The target is a bacterial DUF559 domain-containing protein.

Target sequence: MPNTSNPALRAYAQKLRRNMTAEERRLWNGFLRSLPFTVNRQKVIGNFIVDFYCARARLVIELDGSQHYRKTGKAADHARDAFLNSLGLTVLRYSNLDINRNFTGVCADIARHLP

Starting minibinder sequence: MEGEKYEFESEEEKKELIEIIKEFAEIVKELIKSIKKPSKEAKEFIKEFGKYLKKALKAAKTDYEKLNVYYRALKYGIEVLFYFKEKEKKEQ

Every structure and outcome here is computed rather than measured.

## Mutant 1

Will changing the binder's isoleucine 27 to valine and arginine 72 to lysine let it engage the target more strongly? No, predicted binding is about as strong, so the starting design remains the parent, the design we build on.

The shorter Val27 loses hold of target Tyr12 and Lys15. Lys72 gives up arginine's contacts with target Leu63 and Tyr69 but keeps the salt bridges to Glu24 and Asp51. The binder shifts, and new contacts along its first helix may offset the losses.

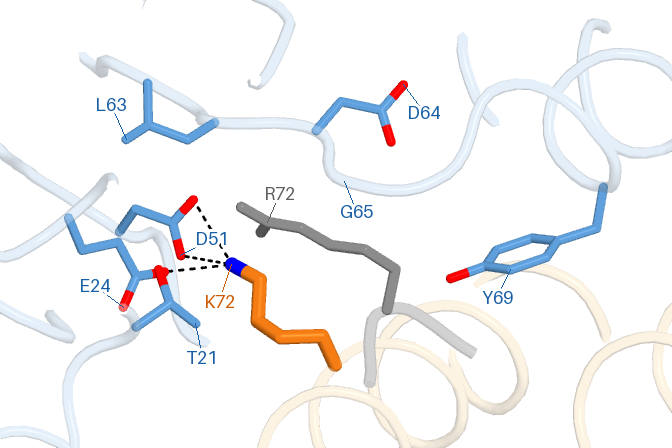
Arginine 72 to lysine near target Glu24 and Asp51, with the old side chain gray, the new one orange and target residues blue. Each close-up shows one of several predicted models, with close polar atoms joined by dashes; the text goes by what most predictions agree on, which may be fewer bonds.

## Mutant 2

Do methionine 1 to tryptophan, glutamate 4 to proline and leucine 31 to threonine leave the target bound more firmly? No, just as firmly in the prediction, and the parent stays.

In a shifted pose, Trp1 and Pro4, from a previously little-used loop, reach target Arg26 and Asn100. Thr31 loses leucine's contact with target Tyr12, so this looks like an even trade.

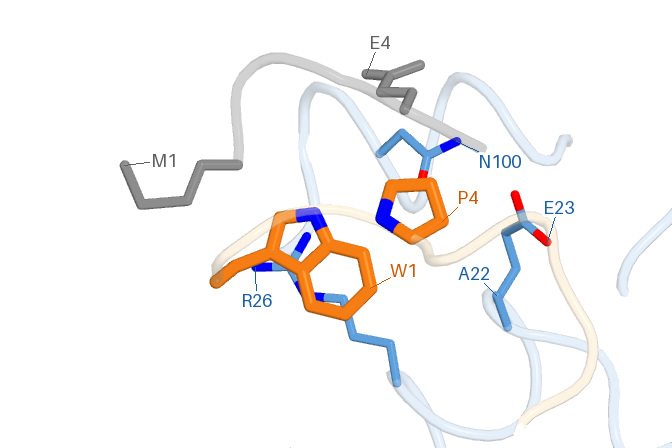
Methionine 1 to tryptophan and glutamate 4 to proline near target Arg26 and Asn100, with the old binder overlaid on the new pose.

## Mutant 3

How does a mutant with phenylalanine 24 to tryptophan, phenylalanine 82 to tyrosine and glutamate 86 to glutamine stack up against the parent? Behind it on predicted binding, so it is dropped.

In the parent, Phe24 rests against target Leu16, Phe82 covers target Asn6, Ala8 and Leu9, and Glu86 grazes Asn6. The larger rings might crowd these sites, but the mutant has no reliable placement to check.

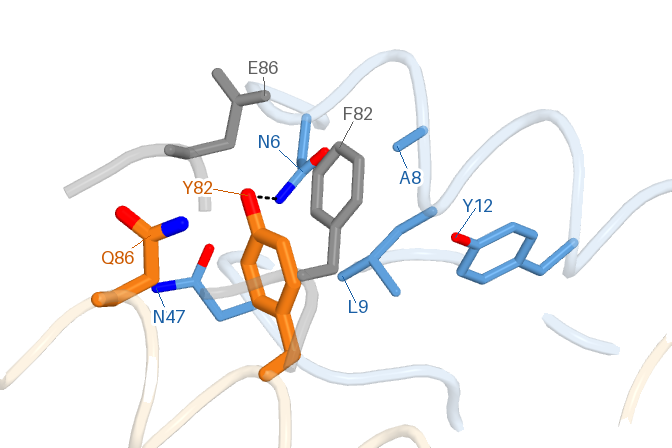
Phenylalanine 82 to tyrosine and glutamate 86 to glutamine near target Asn6, Ala8 and Leu9.

## Mutant 4

Which way does binding move with glutamate 16 to glutamine and phenylalanine 24 to proline? Upward, by prediction, and this becomes the parent.

Both sit in the first helix. Gln16 replaces a salt bridge to target Arg25 with a hydrogen bond, while Pro24 still touches target Leu16. Binder Phe8 gains target Asn100, and binder Tyr71 loses target Glu24. These contacts don't clearly explain the gain, especially as proline usually strains a helix.

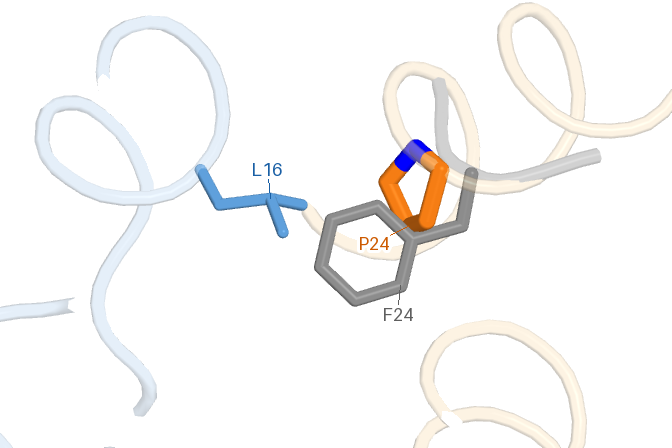
Phenylalanine 24 to proline beside target Leu16.

## Mutant 5

What would you expect arginine 72 to histidine to do to binding strength? Probably nothing: the prediction is level, and the parent stays.

From the third helix, Arg72 forms salt bridges with target Glu24 and Asp51 and hydrogen-bonds to the Leu63 backbone. The shorter, mostly neutral histidine instead lies against target Asp64 and Gly65, bonding to the Gly65 backbone. Positive charge appears optional here.

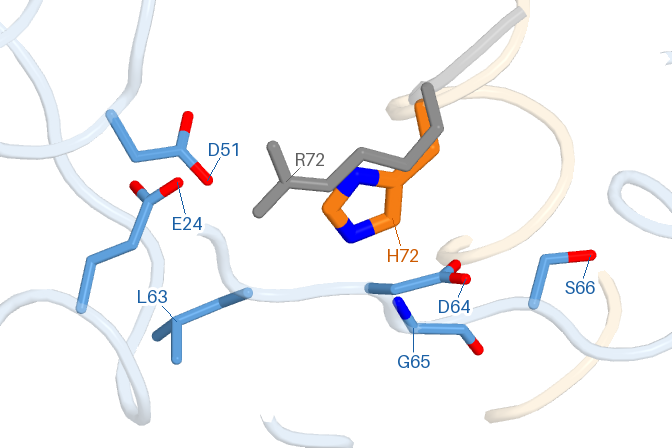
Arginine 72 to histidine among target Glu24, Asp51, Asp64 and Gly65.

## Mutant 6

Will glutamate 23 to tyrosine, phenylalanine 82 to valine and lysine 85 to arginine let the binder engage more strongly? No, far less strongly in the prediction, and we discard them.

The parent's Glu23 lies against target Lys15 and its Phe82 against target Asn6 and Leu9, while Lys85 has no lasting partner. No convincing complex emerges to show which change hurts.

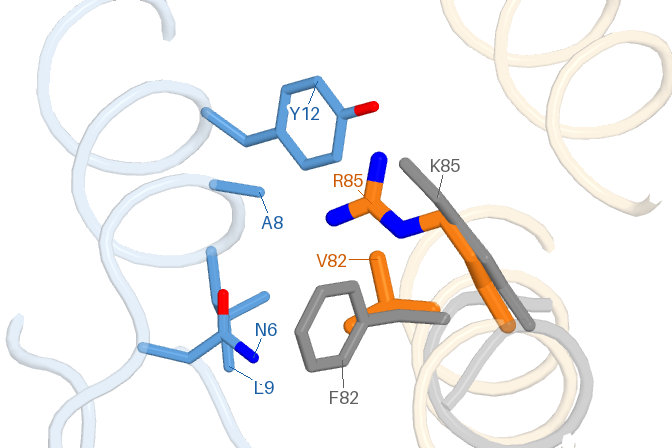
Phenylalanine 82 to valine and lysine 85 to arginine near target Asn6 and Leu9, overlaid on the parent's pose.

## Mutant 7

Is the target held more firmly with glutamine 16 to glutamate and phenylalanine 82 to methionine? No, predicted binding is far weaker, so the parent stands.

Glutamate could restore the salt bridge to target Arg25, and methionine keeps a hydrophobic group for target Leu9. Both sound mild, yet the binder finds no dependable pose, leaving the loss unexplained.

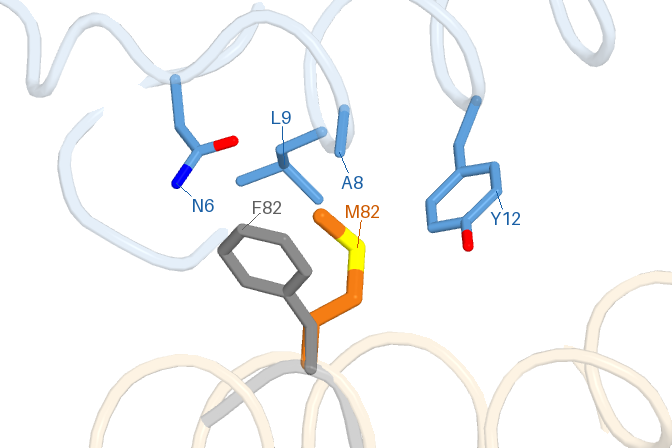
Phenylalanine 82 to methionine near target Asn6 and Leu9, overlaid on the parent's pose.

## Mutant 8

How does glutamate 23 to leucine compare with the parent? Far behind it on predicted binding, and Glu23 stays.

Leucine removes a negative charge beside target Lys15, though the parent shows only packing there, with no salt bridge. The mutant cannot be placed reliably, and that modest contact hardly accounts for so large a drop on this parent.

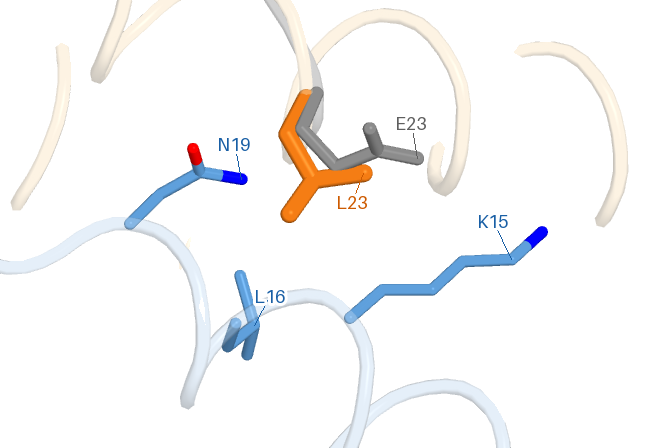
Glutamate 23 to leucine near target Lys15 and Asn19, overlaid on the parent's pose.

## Mutant 9

Which direction does binding take with leucine 31 to tyrosine and glutamate 86 to histidine? Downward in the model, so neither is kept.

Leu31 touched target Tyr12 and Glu86 hydrogen-bonded to target Asn6, but neither replacement finds a steady partner. The binder also shifts, taking its Ile27 off Tyr12. Other binder residues reach that ring, apparently without making up the difference.

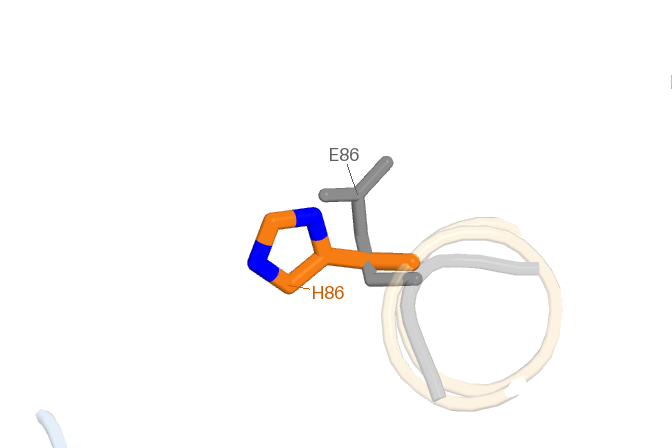
Glutamate 86 to histidine, with the old binder overlaid on the new pose and no target residue near enough to draw.

## Mutant 10

What should glutamate 4 to isoleucine, isoleucine 20 to methionine and lysine 75 to glutamine do to binding? Probably weaken it greatly, says the prediction, and the parent stays.

The parent's Glu4 only brushes target Arg101, and Ile20 rests on target Asn19. Lys75 hydrogen-bonds to target Gln42 and pairs with Asp51, a salt bridge neutral glutamine cannot make. That makes it a suspect, but with three changes and no trustworthy pose, the cause is uncertain.

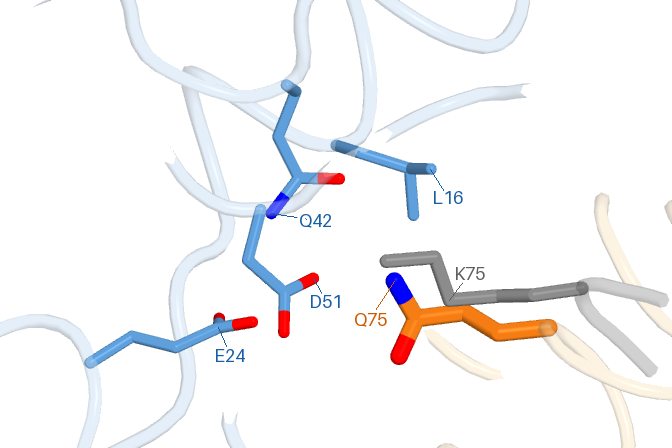
Lysine 75 to glutamine near target Gln42 and Asp51.

## Mutant 11

Will glutamine 16 to asparagine, arginine 72 to lysine and phenylalanine 82 to histidine strengthen engagement? No, modelled binding is far weaker, and all are dropped.

There is no credible pose to inspect. Lys72 kept its salt bridges in mutant 1, which points tentatively to the others: asparagine may be too short for target Arg25, or histidine too polar for target Leu9.

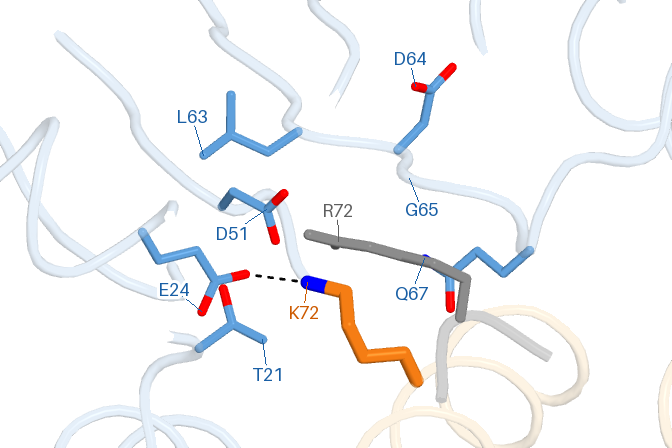
Arginine 72 to lysine near target Glu24, Asp51 and Leu63.

## Mutant 12

Do glutamate 9 to arginine, alanine 56 to asparagine and tyrosine 83 to methionine leave the target bound more firmly? Yes, more firmly by prediction, giving us a new parent.

None of these positions held the target steadily before, and now only Asn56, in the second helix, grazes target His68. The effect may be indirect: the binder shifts, and its Tyr64 and Tyr71 regain hydrogen bonds to target Asn96 and Glu24, respectively.

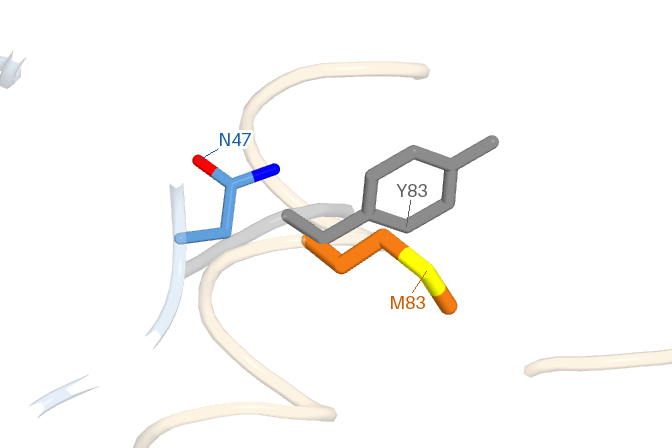
Tyrosine 83 to methionine near target Asn47.

## Mutant 13

Where does a mutant with proline 24 to tyrosine, arginine 72 to histidine and phenylalanine 82 to alanine stand against the parent? Ahead on predicted binding, and all three carry forward.

Tyr24 keeps the contact with target Leu16 and should suit a helix better than proline. His72 trades salt bridges for contacts with target Asp64, Ser66 and Tyr69. Little Ala82 still touches target Leu9, and its backbone hydrogen-bonds to target Asn6. As the pose shifts, binder Lys75 and Glu79 settle against target Ile49. The credit belongs to the combination.

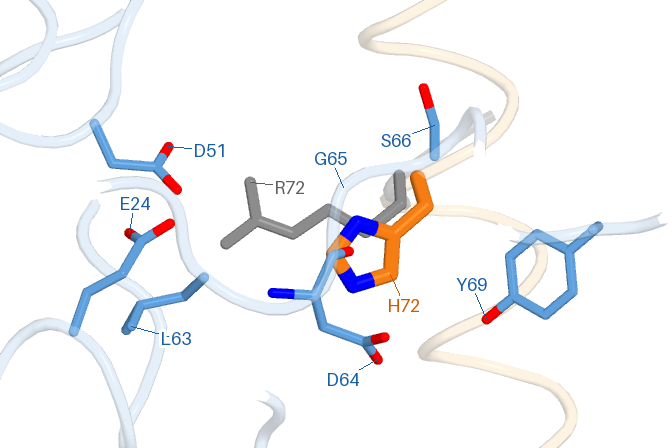
Arginine 72 to histidine near target Asp64, Ser66 and Tyr69.

## Mutant 14

Which way does glutamate 23 to alanine move binding? Nowhere; the prediction stays flat and the parent is unchanged.

Glu23 lay against target Lys15 and hydrogen-bonded to target Asn19, whereas alanine scarcely reaches either. This parent evidently depends little on that charge or bond.

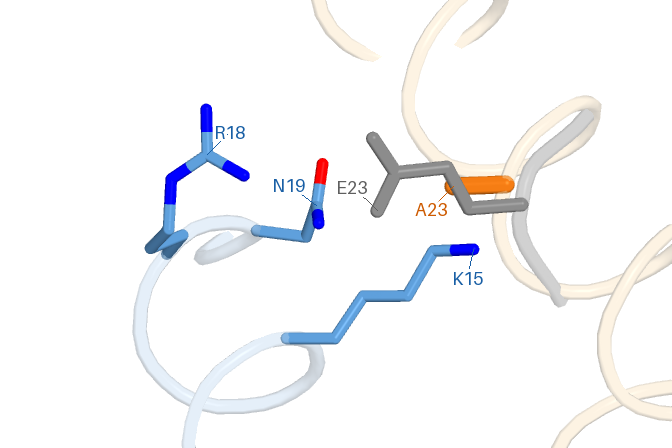
Glutamate 23 to alanine near target Lys15 and Asn19.

## Mutant 15

What would you expect from tyrosine 24 to phenylalanine, histidine 72 to arginine and methionine 83 to tyrosine? Probably no difference in predicted binding, so the parent remains.

All three restore starting residues. Phe24 keeps target Leu16 and adds Asn19, Arg72 recovers its salt bridges to target Glu24 and Asp51, and Tyr83 meets target Asn47 as methionine did. Since Ala82 is the only change left from mutant 13, it may be an important part of that gain.

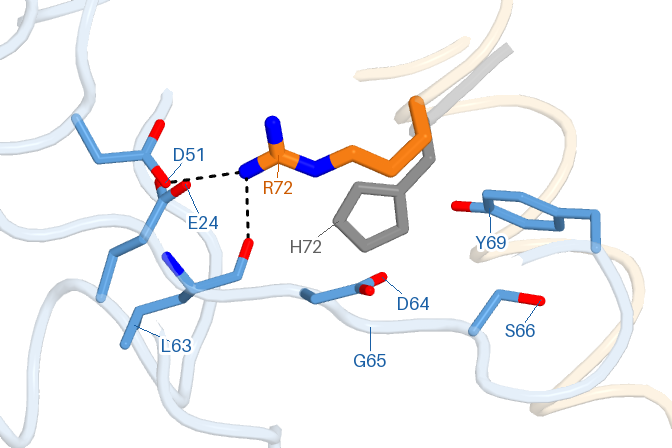
Histidine 72 to arginine near target Glu24, Asp51 and Tyr69.

## Mutant 16

Will glutamate 13 to glutamine and glutamate 79 to glutamine let the binder engage more strongly? No, less strongly in the prediction, and both glutamates stay.

Gln13 still touches target Ala22 but loses the salt bridge to Arg26. Gln79 keeps its place against target Phe48 and Ile49, but its salt bridge to Arg80 becomes a hydrogen bond. With packing preserved, the lost charge pairing is the likely cost, at one site or both.

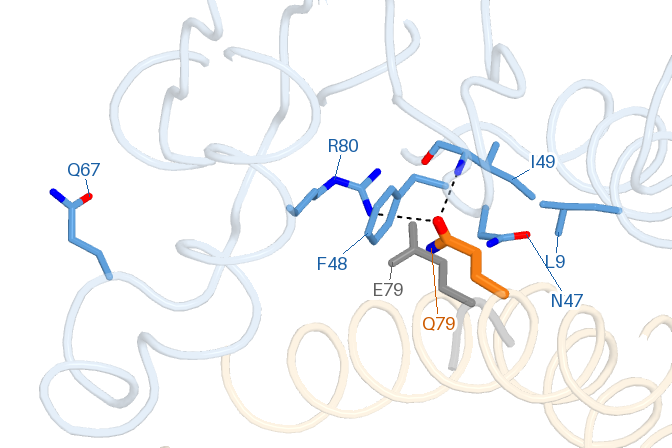
Glutamate 79 to glutamine near target Phe48, Ile49 and Arg80.

## Mutant 17

Is the target bound more firmly after isoleucine 27 to lysine and tyrosine 64 to alanine? No, far less firmly by prediction, and we keep the parent.

Ile27 sat against target Tyr12 and Lys15, where another lysine could be repelled. Alanine cannot make Tyr64's hydrogen bonds to target Glu23 and Asn96. Either could explain why no reliable complex forms.

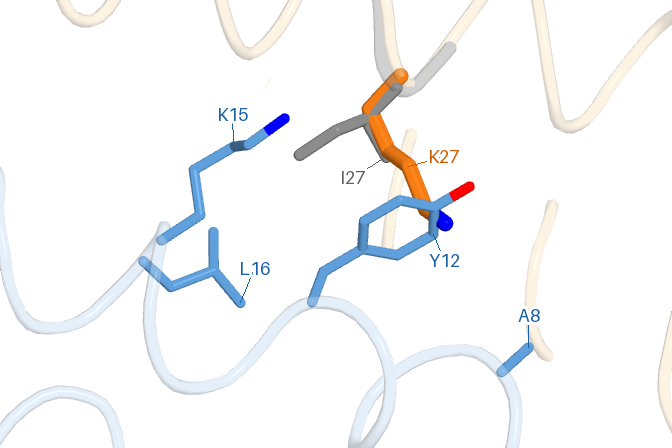
Isoleucine 27 to lysine near target Tyr12 and Lys15, overlaid on the parent's pose.

## Mutant 18

How does glutamate 23 to leucine stack up against the current parent? Ahead of it on predicted binding, and it becomes the parent.

Leucine gives up the hydrogen bond to target Asn19 but lies against both Asn19 and Lys15, perhaps covering their nonpolar portions as alanine could not. The same change was very costly in mutant 8, so its value seems to depend on the intervening changes and shifts in pose.

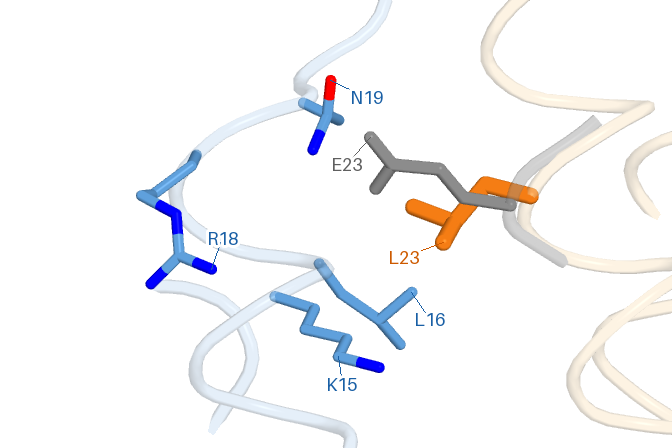
Glutamate 23 to leucine near target Lys15, Arg18 and Asn19.

## Mutant 19

Which direction does binding move with tyrosine 64 to serine? Sharply downward in the prediction, so Tyr64 stays.

Serine has a hydroxyl too, but apparently lacks the reach to bond with target Glu23 and Asn96. It makes no lasting contact, and the binder shifts. This single change suggests that losing Tyr64 also hurt mutant 17.

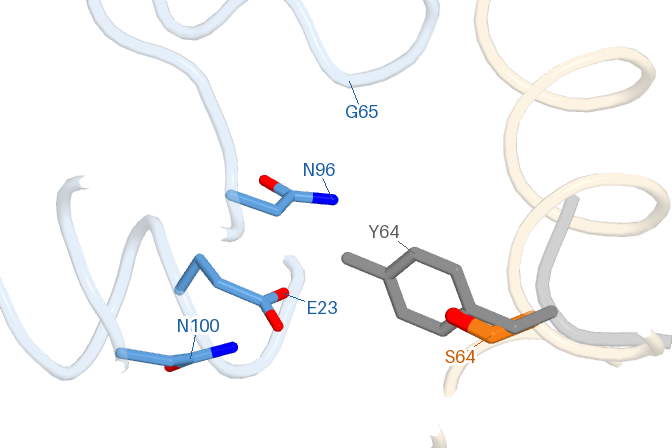
Tyrosine 64 to serine near target Glu23 and Asn96.

## What this target wants

The best design is mutant 18, with a confidently modelled interface and far better predicted binding than the start. It carries the new residues Arg9, Gln16, Leu23, Tyr24, Asn56, His72, Ala82 and Met83.

Final sequence: MEGEKYEFRSEEEKKQLIEIIKLYAEIVKELIKSIKKPSKEAKEFIKEFGKYLKKNLKAAKTDYEKLNVYYHALKYGIEVLAMFKEKEKKEQ

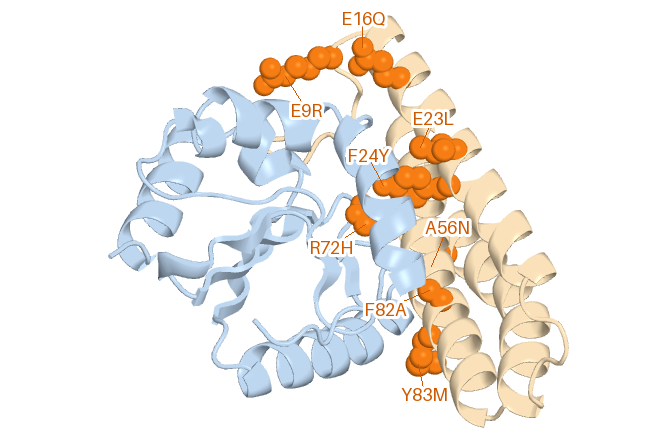
The final complex, with the target pale blue, the binder pale orange and side chains that differ from the start as orange spheres.

The predictions favor a third helix anchored by polar side chains. The clearest case is binder Tyr64, long enough to reach target Glu23 and Asn96. Changes made in groups also support a positive Lys75 for target Asp51 and a negative Glu79 for target Arg80. Position 72 accepts histidine or arginine, and a small alanine at 82 suits the later pose beside target Asn6 and Leu9.

Along the first helix, they favor Glu13 and Gln16 facing target Arg26 and Arg25, with hydrophobic surface further on: position 24 against target Leu16, where phenylalanine, proline and tyrosine all serve, and Ile27 and Leu31 against target Tyr12. Leucine at 23 is favored only in the later design.

The predictions argue against shortening Tyr64, neutralizing Glu13 and Glu79 together and, less certainly, removing the charge at 75 or adding one at 27. They also warn against assuming that a change will behave the same way on a different parent.